The target was arsenate reductase from Actinomycetes, an enzyme that reduces arsenate to arsenite; the sequence used may be one domain of it.

Target sequence: MEIWHNPRCSKSRAAKQRLDDEGVEYTERRYLDDAPTAEELDHVLTLLGKEPWEIARTKEPAYPKLLEQDRAKWIAHMVANPSLIERPIIIDGDSAHIER

The binder was a nanobody, a single antibody domain that meets its target mainly through three loops, CDR1, CDR2 and CDR3.

Starting design: QVQLVESGGGLVQVGGSLRLSCVVSGSVSNIILVGWYRQAPGKRREMVADILAPDYLDYAGSVKGRFTISRDNAKKTSYLQMNNVKPEDTGVYYCRLLTEDDYWGQGTQVTVSS

Folding the sequences together gives this model.
Amino acid sequence: MEIWHNPRCSKSRAAKQRLDDEGVEYTERRYLDDAPTAEELDHVLTLLGKEPWEIARTKEPAYPKLLEQDRAKWIAHMVANPSLIERPIIIDGDSAHIER
Amino acid sequence: QVQLVESGGGLVQVGGSLRLSCVVSGSVSNIILVGWYRQAPGKRREMVADILAPDYLDYAGSVKGRFTISRDNAKKTSYLQMNNVKPEDTGVYYCRLLTEDDYWGQGTQVTVSS
């Protein structure tokens, strides 16, 4: 199990606390400092069943409001600007969800 | 104010080569995409080539292997190298700069003759 964590985000802190309380063994990914590759983000989006624009944080300065909805281009932009990625993401084997 | 000026268009023979340039004047920041688009008569404007930061390159299938997009950040210039041109490459070519705003050049005509 892996959590894509932002310690400055209250929802991300709450999700980490839930995993700690449940005694779950997990890896913490500080995705703002250790950005995913395009391949990693594509895989996680596939597990979420979502397109990249569905999980992009719309209020971020890097939000590409005029970029056409092209999966590969949005992934390229989001890995270059990882603050765009909605958090936290819980990845458990062949499943994933955004916990809000 | 930001302006994009294309140059290098003109008449080129089938199988020939042409290099388009786009110079950006003014101050820009937070560049998302630099691209080249084209519009043939009676058709919609279509993507030819895009660069996204840091190193993502995309090409229309019809130009892949024949056209190359590049940029020179020091000169604030992007290039489209057009090789082995075909009649279907005829059209007006526009450079694009996407930031928070979407900037387009006025276009340069490319005409491929047999």

Residues in both chains are numbered sequentially along the sequences shown, not by an antibody scheme. Structures and outcomes alike were computed: whether a swap strengthened or weakened binding was a prediction that no experiment has checked.

In the starting model, the nanobody sat over a target loop running from P61 to L67 and the helical surface that follows, from A72 to A80. In CDR1, I32 lay against P64 and H77. In CDR2, L52 covered L67 and K73, Y56 rested on A72, K73 and A76, and D50 and D58 both formed salt bridges with K73, although D58 also sat near the like-charged D70. In CDR3, L98 packed against L66 and L67, while R96 paired with the target's E68. This was the first current lead.

The first variant carried four swaps, I32M in CDR1 and D50T, P54G and Y56F in CDR2. It scored far below the current lead, which stayed in place. Before the swaps, I32 touched P64 and H77, D50 paired with K73, Y56 covered A72, K73 and A76, and P54 only grazed A80. The new model was too uncertain to show what replaced those contacts. Losing the negative charge of D50 opposite K73 may have contributed, but the four swaps were not separated.

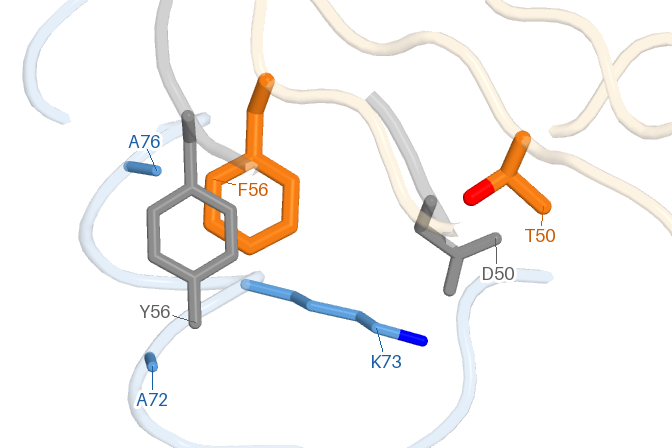
Close-up of the Y56F and D50T swaps near target residues A72, K73 and A76, with the old side chains gray, the new ones orange and the target blue. Dashes in these pictures mark polar contacts in a single prediction; only those that persist from model to model count as bonds in the text.

Three CDR2 swaps, A53E, Y56H and D58K, were then made on the starting design. The calculation strongly disfavored the variant, and the lead was unchanged. A53 had made only slight contact with A80, Y56 had rested on A72, K73 and A76, and D58 had held a salt bridge with K73. No trustworthy placement emerged for the new side chains. D58K probably hurt by setting a positive charge where a negative one had faced K73, though its share of the loss is unknown.

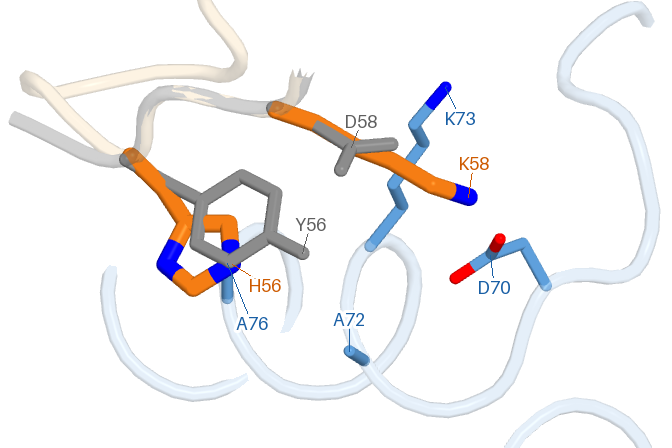
Close-up of Y56H and D58K, laid onto the earlier design's pose, near target residues D70, A72, K73 and A76.

Another variant of the starting design combined I32N in CDR1, A53V in CDR2 and E100F in CDR3. Its predicted affinity fell by a large margin, so it was not carried forward. I32 had packed on P64 and H77, while A53 lightly touched A80 and E100 lightly touched K65 and L66. The replacement contacts could not be read with confidence. A polar asparagine was plausibly a poor substitute for isoleucine against P64, but the other two swaps may also have mattered.

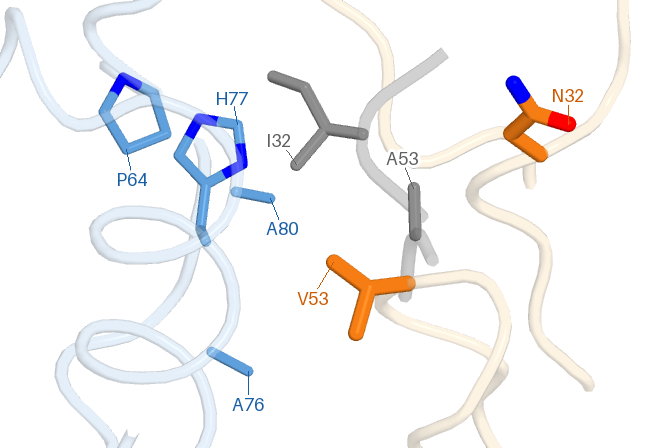
Close-up of I32N and A53V, laid onto the earlier design's pose, near target residues P64, A76, H77 and A80.

P54V was tried alone in CDR2. It scored level with the current lead and was not adopted. Proline had just brushed A80; valine packed against both A76 and A80. The added contact suggests that an aliphatic side chain fits beside these alanines, yet the calculation found no net benefit in it.

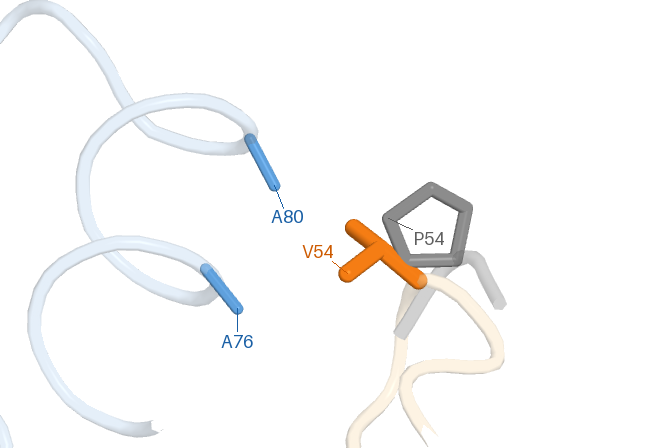
Close-up of P54V near target residues A76 and A80.

D102E, a single swap in CDR3, came next. It scored above the current lead and replaced it. Both the old aspartate and the new glutamate made only slight contact with L66. The swap kept the negative charge and lengthened the side chain, but the contacts do not explain the gain.

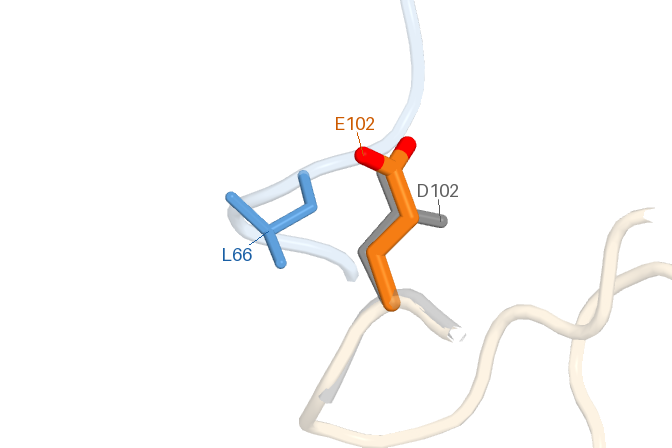
Close-up of D102E near target residue L66.

Starting from that lead, a variant combined P54N and L57I in CDR2 with E102D, which reversed the previous swap. It was expected to hurt binding, and the lead kept glutamate at 102. N54 packed on A76 where P54 had only brushed A80; position 57 had no steady target contact before or after; and residue 102 still lightly touched L66. I32 also gained contact with L67. Undoing D102E probably accounted for some of the loss, since that swap had helped by itself, but the effects of P54N and L57I remain unresolved.

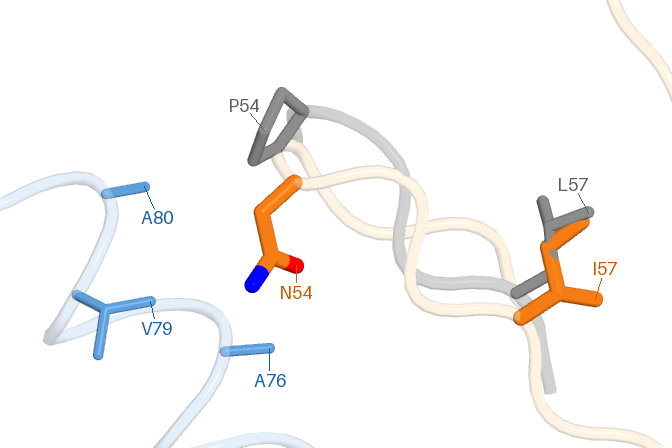
Close-up of P54N and L57I near target residues A76, V79 and A80.

I32V was tested by itself in CDR1. The calculation showed essentially no change, and the lead kept isoleucine. I32 had packed on P64 and H77; V32 kept both contacts and added L67. Both side chains are branched and aliphatic, which may be why the smaller valine was tolerated here.

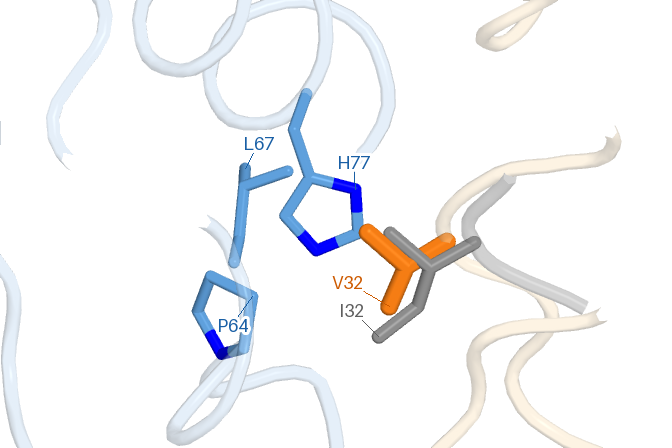
Close-up of I32V near target residues P64, L67 and H77.

A broader variant joined P54L, D55G and Y56F in CDR2 with E100R in CDR3. It was favored by the calculation and became the current lead. L54 packed on A80, which P54 had only brushed. F56 shifted from A72, K73 and A76 to A38, and R100 lightly touched P61 and L66 instead of K65 and L66. Position 55 made no steady contact either way. Elsewhere, I32 gained L67, and L52 and A53 gained A76, but D58 lost its salt bridge with K73. The extra aliphatic contact may have outweighed that loss; the variant does not show which swap deserved credit.

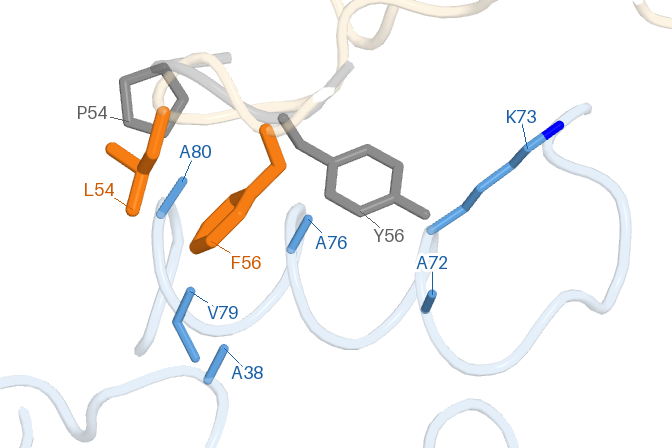
Close-up of Y56F and P54L near target residues A38, A72, K73, A76, V79 and A80.

D50Q, L52G and L54Y were introduced together in CDR2 of the new lead. Predicted affinity dropped sharply, and the lead stood. D50 had paired with K73, despite lying near the like-charged E68; L52 had covered K73 and A76, and L54 had packed on A80. None of the new contacts could be assigned reliably. Q50 removed the charge facing K73 and G52 removed a whole side chain, so lost contact is a reasonable explanation, though not one that can be pinned to a single swap.

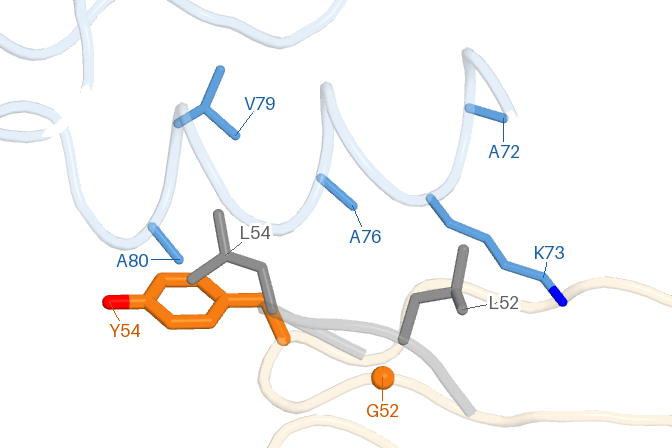
Close-up of L54Y and L52G, laid onto the earlier design's pose, near target residues A72, K73, A76, V79 and A80.

Four swaps followed on the same lead: I32L and L33F in CDR1, and R96Q and L98I in CDR3. This combination scored far below the lead and was dropped. I32 had touched P64, L67 and H77, L33 had lightly met L67 and K73, and L98 had packed on L66 and L67. R96 had paired with E68, though it also sat near the positively charged K73. The variant's own contacts were too uncertain to interpret. Losing the charge of R96 may have weakened the pairing with E68, but the other swaps confound that reading.

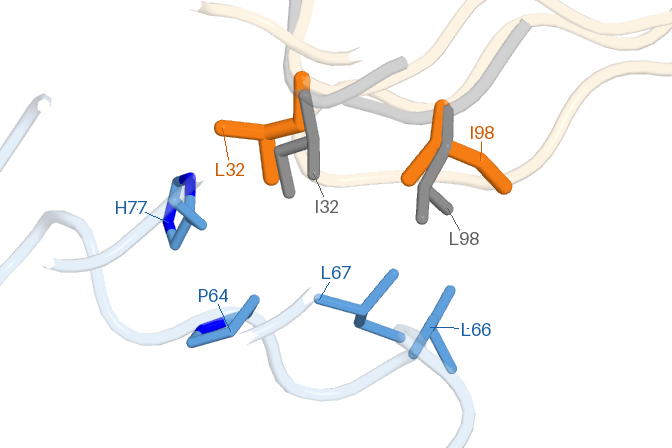
Close-up of I32L and L98I, laid onto the earlier design's pose, near target residues P64, L66, L67 and H77.

The same lead then received I32V and L33F in CDR1 with L52M in CDR2. Predicted affinity rose, and this variant became the current lead. V32 kept the contacts of I32 with P64, L67 and H77. F33 packed on L67, which L33 had only grazed, and M52 held K73 and A76 while adding H77. N30 gained P61 and A62, and L54 gained V79. D50 was no longer close to E68, nor R96 to K73, while A53 lost its packing on A76. Broader nonpolar contact is a plausible reason for the gain, but it belongs to the three swaps jointly.

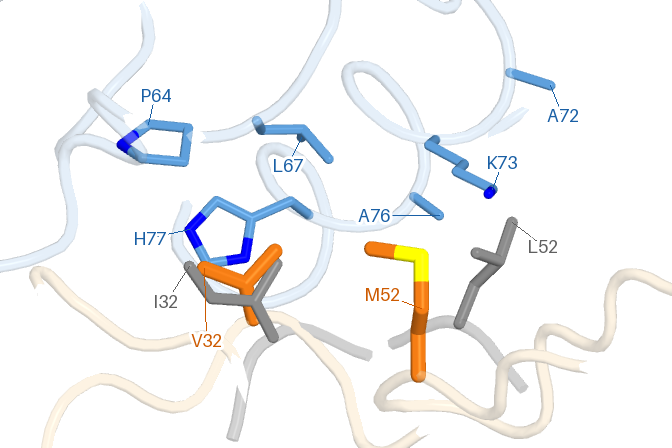
Close-up of I32V and L52M near target residues P64, L67, A72, K73, A76 and H77.

Next came N30Q and I31L in CDR1 with L54Y and F56A in CDR2. The variant was heavily disfavored, leaving the lead as it was. N30 had packed on P61 and A62, I31 had brushed H77, L54 had covered V79 and A80, and F56 had rested on A72, K73 and A76. What the new side chains touched could not be determined. F56A removed an aromatic ring from the helix surface, a likely but unisolated source of harm.

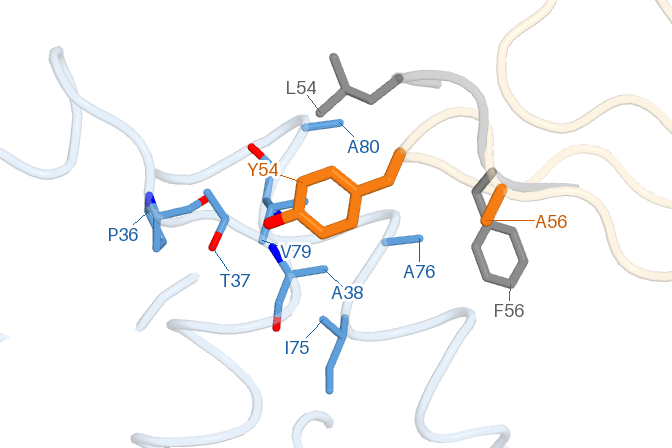
Close-up of L54Y and F56A, laid onto the earlier design's pose, near target residues P36, T37, A38, I75, A76, V79 and A80.

Another four-swap variant contained F33R, L54D, F56Y and R100L. It was expected to hurt binding badly, and nothing was carried forward. F33 had packed on L67, L54 on V79 and A80, and F56 on A72, K73 and A76; R100 had made slight contact with P61, Y63, K65 and L66. The resulting interface was not modelled clearly enough to compare. Placing charged residues at 33 and 54, where nonpolar side chains had met nonpolar target residues, may explain part of the drop.

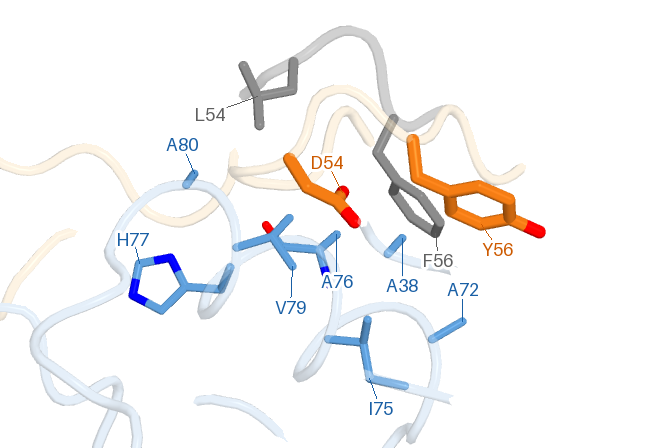
Close-up of F56Y and L54D, laid onto the earlier design's pose, near target residues A38, A72, I75, A76, H77, V79 and A80.

A53R in CDR2 was combined with D101V and E102Y in CDR3. This variant fell far below the lead, which remained unchanged. The original residues had made only light contact, A53 with A80 and both D101 and E102 with L66. No dependable new arrangement was predicted. A53R may have brought too much bulk to a small position, but the light starting contacts do not explain so large a loss.

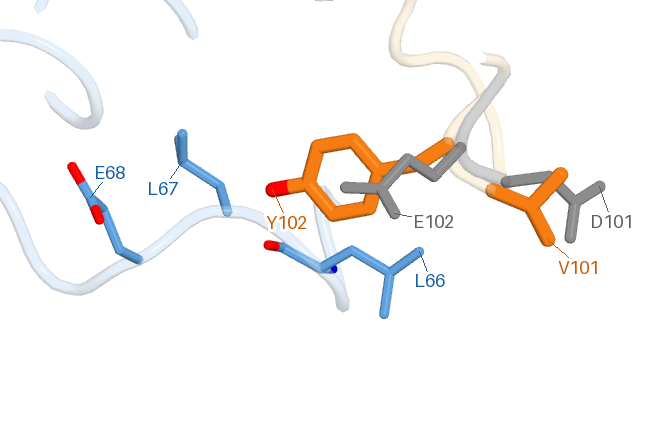
Close-up of E102Y and D101V, laid onto the earlier design's pose, near target residues L66, L67 and E68.

I31E and V32L in CDR1, F56S in CDR2 and E102I in CDR3 were tried together. The combination caused a large predicted loss and was set aside. I31 had brushed H77, V32 had packed on P64, L67 and H77, F56 had covered A72, K73 and A76, and E102 had lightly touched L66. Their replacements could not be placed with confidence. Small, polar serine could not supply the nonpolar contact of phenylalanine, which may have been one cause among several.

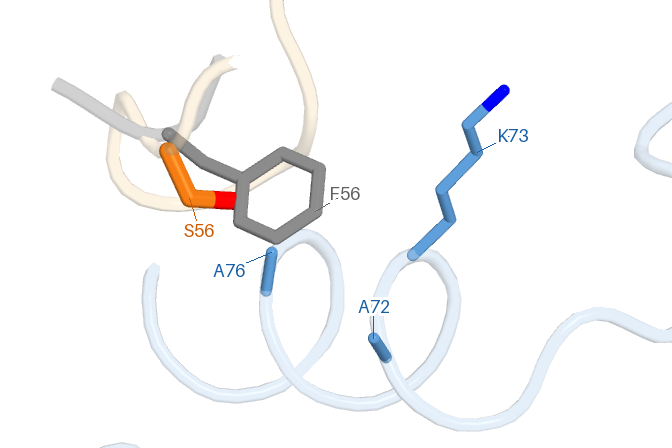
Close-up of F56S, laid onto the earlier design's pose, near target residues A72, K73 and A76.

V32I, A53V and R100M spanned all three loops. The variant scored below the lead, so valine, alanine and arginine were retained. I32 kept the contacts of V32 with P64, L67 and H77, and M100 kept the light contacts of R100 with P61, Y63, K65 and L66. V53 lost the slight touch on A80, and N30 lost its packing on P61 and A62. Those losses fit the lower score, but do not reveal which swap caused it.

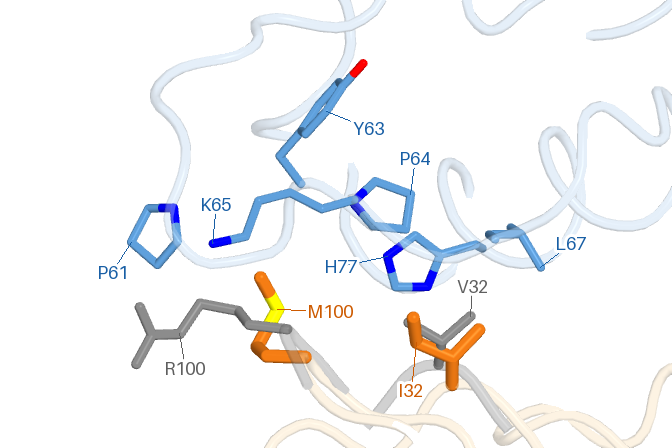
Close-up of R100M and V32I near target residues P61, Y63, P64, K65, L67 and H77.

N30W, V32M, M52Y and R100Y were next placed on the lead. Predicted affinity fell steeply, and the lead was kept. N30 had packed on P61 and A62, V32 on P64, L67 and H77, and M52 on K73, A76 and H77, while R100 had made only light contact with the loop. The new contacts were not reliable enough to describe. Three aromatic residues added considerable bulk at once, so crowding is possible, but the cause was not isolated.

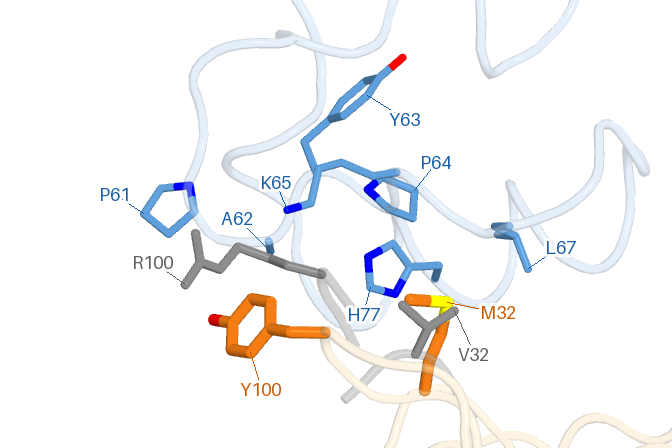
Close-up of R100Y and V32M near target residues P61, A62, Y63, P64, K65, L67 and H77.

I31L, A53G, F56I and L98M were also combined on this lead. The variant was strongly disfavored and was not adopted. I31 and A53 had made slight contacts with H77 and A80, F56 had packed on A72, K73 and A76, and L98 had packed on L66 and L67. The model did not resolve the contacts that followed. F56I replaced an aromatic ring with an aliphatic chain, which may have mattered, although the group gives no separate verdict.

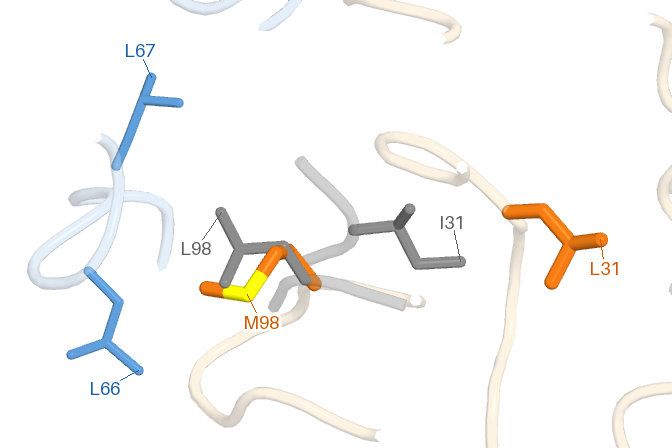
Close-up of L98M and I31L, laid onto the earlier design's pose, near target residues L66 and L67.

The best design overall was therefore the variant that brought in I32V, L33F and L52M, on top of the earlier D102E, P54L, D55G, Y56F and E100R. It was predicted to bind far better than the starting design, and its interface was modelled with confidence.

Final design: QVQLVESGGGLVQVGGSLRLSCVVSGSVSNIVFVGWYRQAPGKRREMVADIMALGFLDYAGSVKGRFTISRDNAKKTSYLQMNNVKPEDTGVYYCRLLTRDEYWGQGTQVTVSS

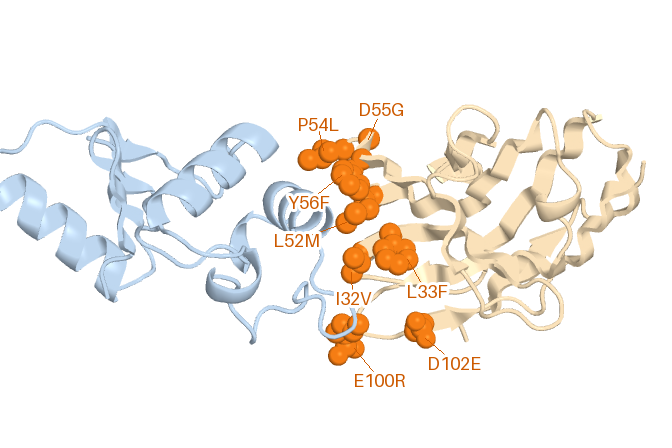
The whole final complex, with the target pale blue, the binder pale orange and the side chains that differ from the start shown as orange spheres.

For this target, the predictions favored a mostly nonpolar surface anchored by charge at K73. Position 32 suited valine or isoleucine against P64, L67 and H77; methionine, leucine and asparagine appeared only in losing combinations. Phenylalanine at 33 and methionine at 52 belonged to the best design, although L33F had also appeared in a losing group. At 54, leucine served well against V79 and A80, valine was neutral, and glycine, asparagine, aspartate and tyrosine occurred only in variants that lost ground.

Position 56 favored an aromatic residue over A72, K73 and A76. Phenylalanine was in the best design, but Y56F had also appeared in a losing set, so the choice between tyrosine and phenylalanine remains open. Histidine, alanine, serine and isoleucine all came in losing combinations. Aspartate at 50 and 58 was worth keeping opposite K73, and leucine at 98 was the safer choice against L66 and L67. At 102, glutamate had the clearest support, because D102E helped by itself.

The predictions gave reason to avoid removing the negative charges that face K73, putting charge into the nonpolar contacts at 33 or 54, or enlarging A53. These cautions remain provisional, because the swaps behind them were tested in groups.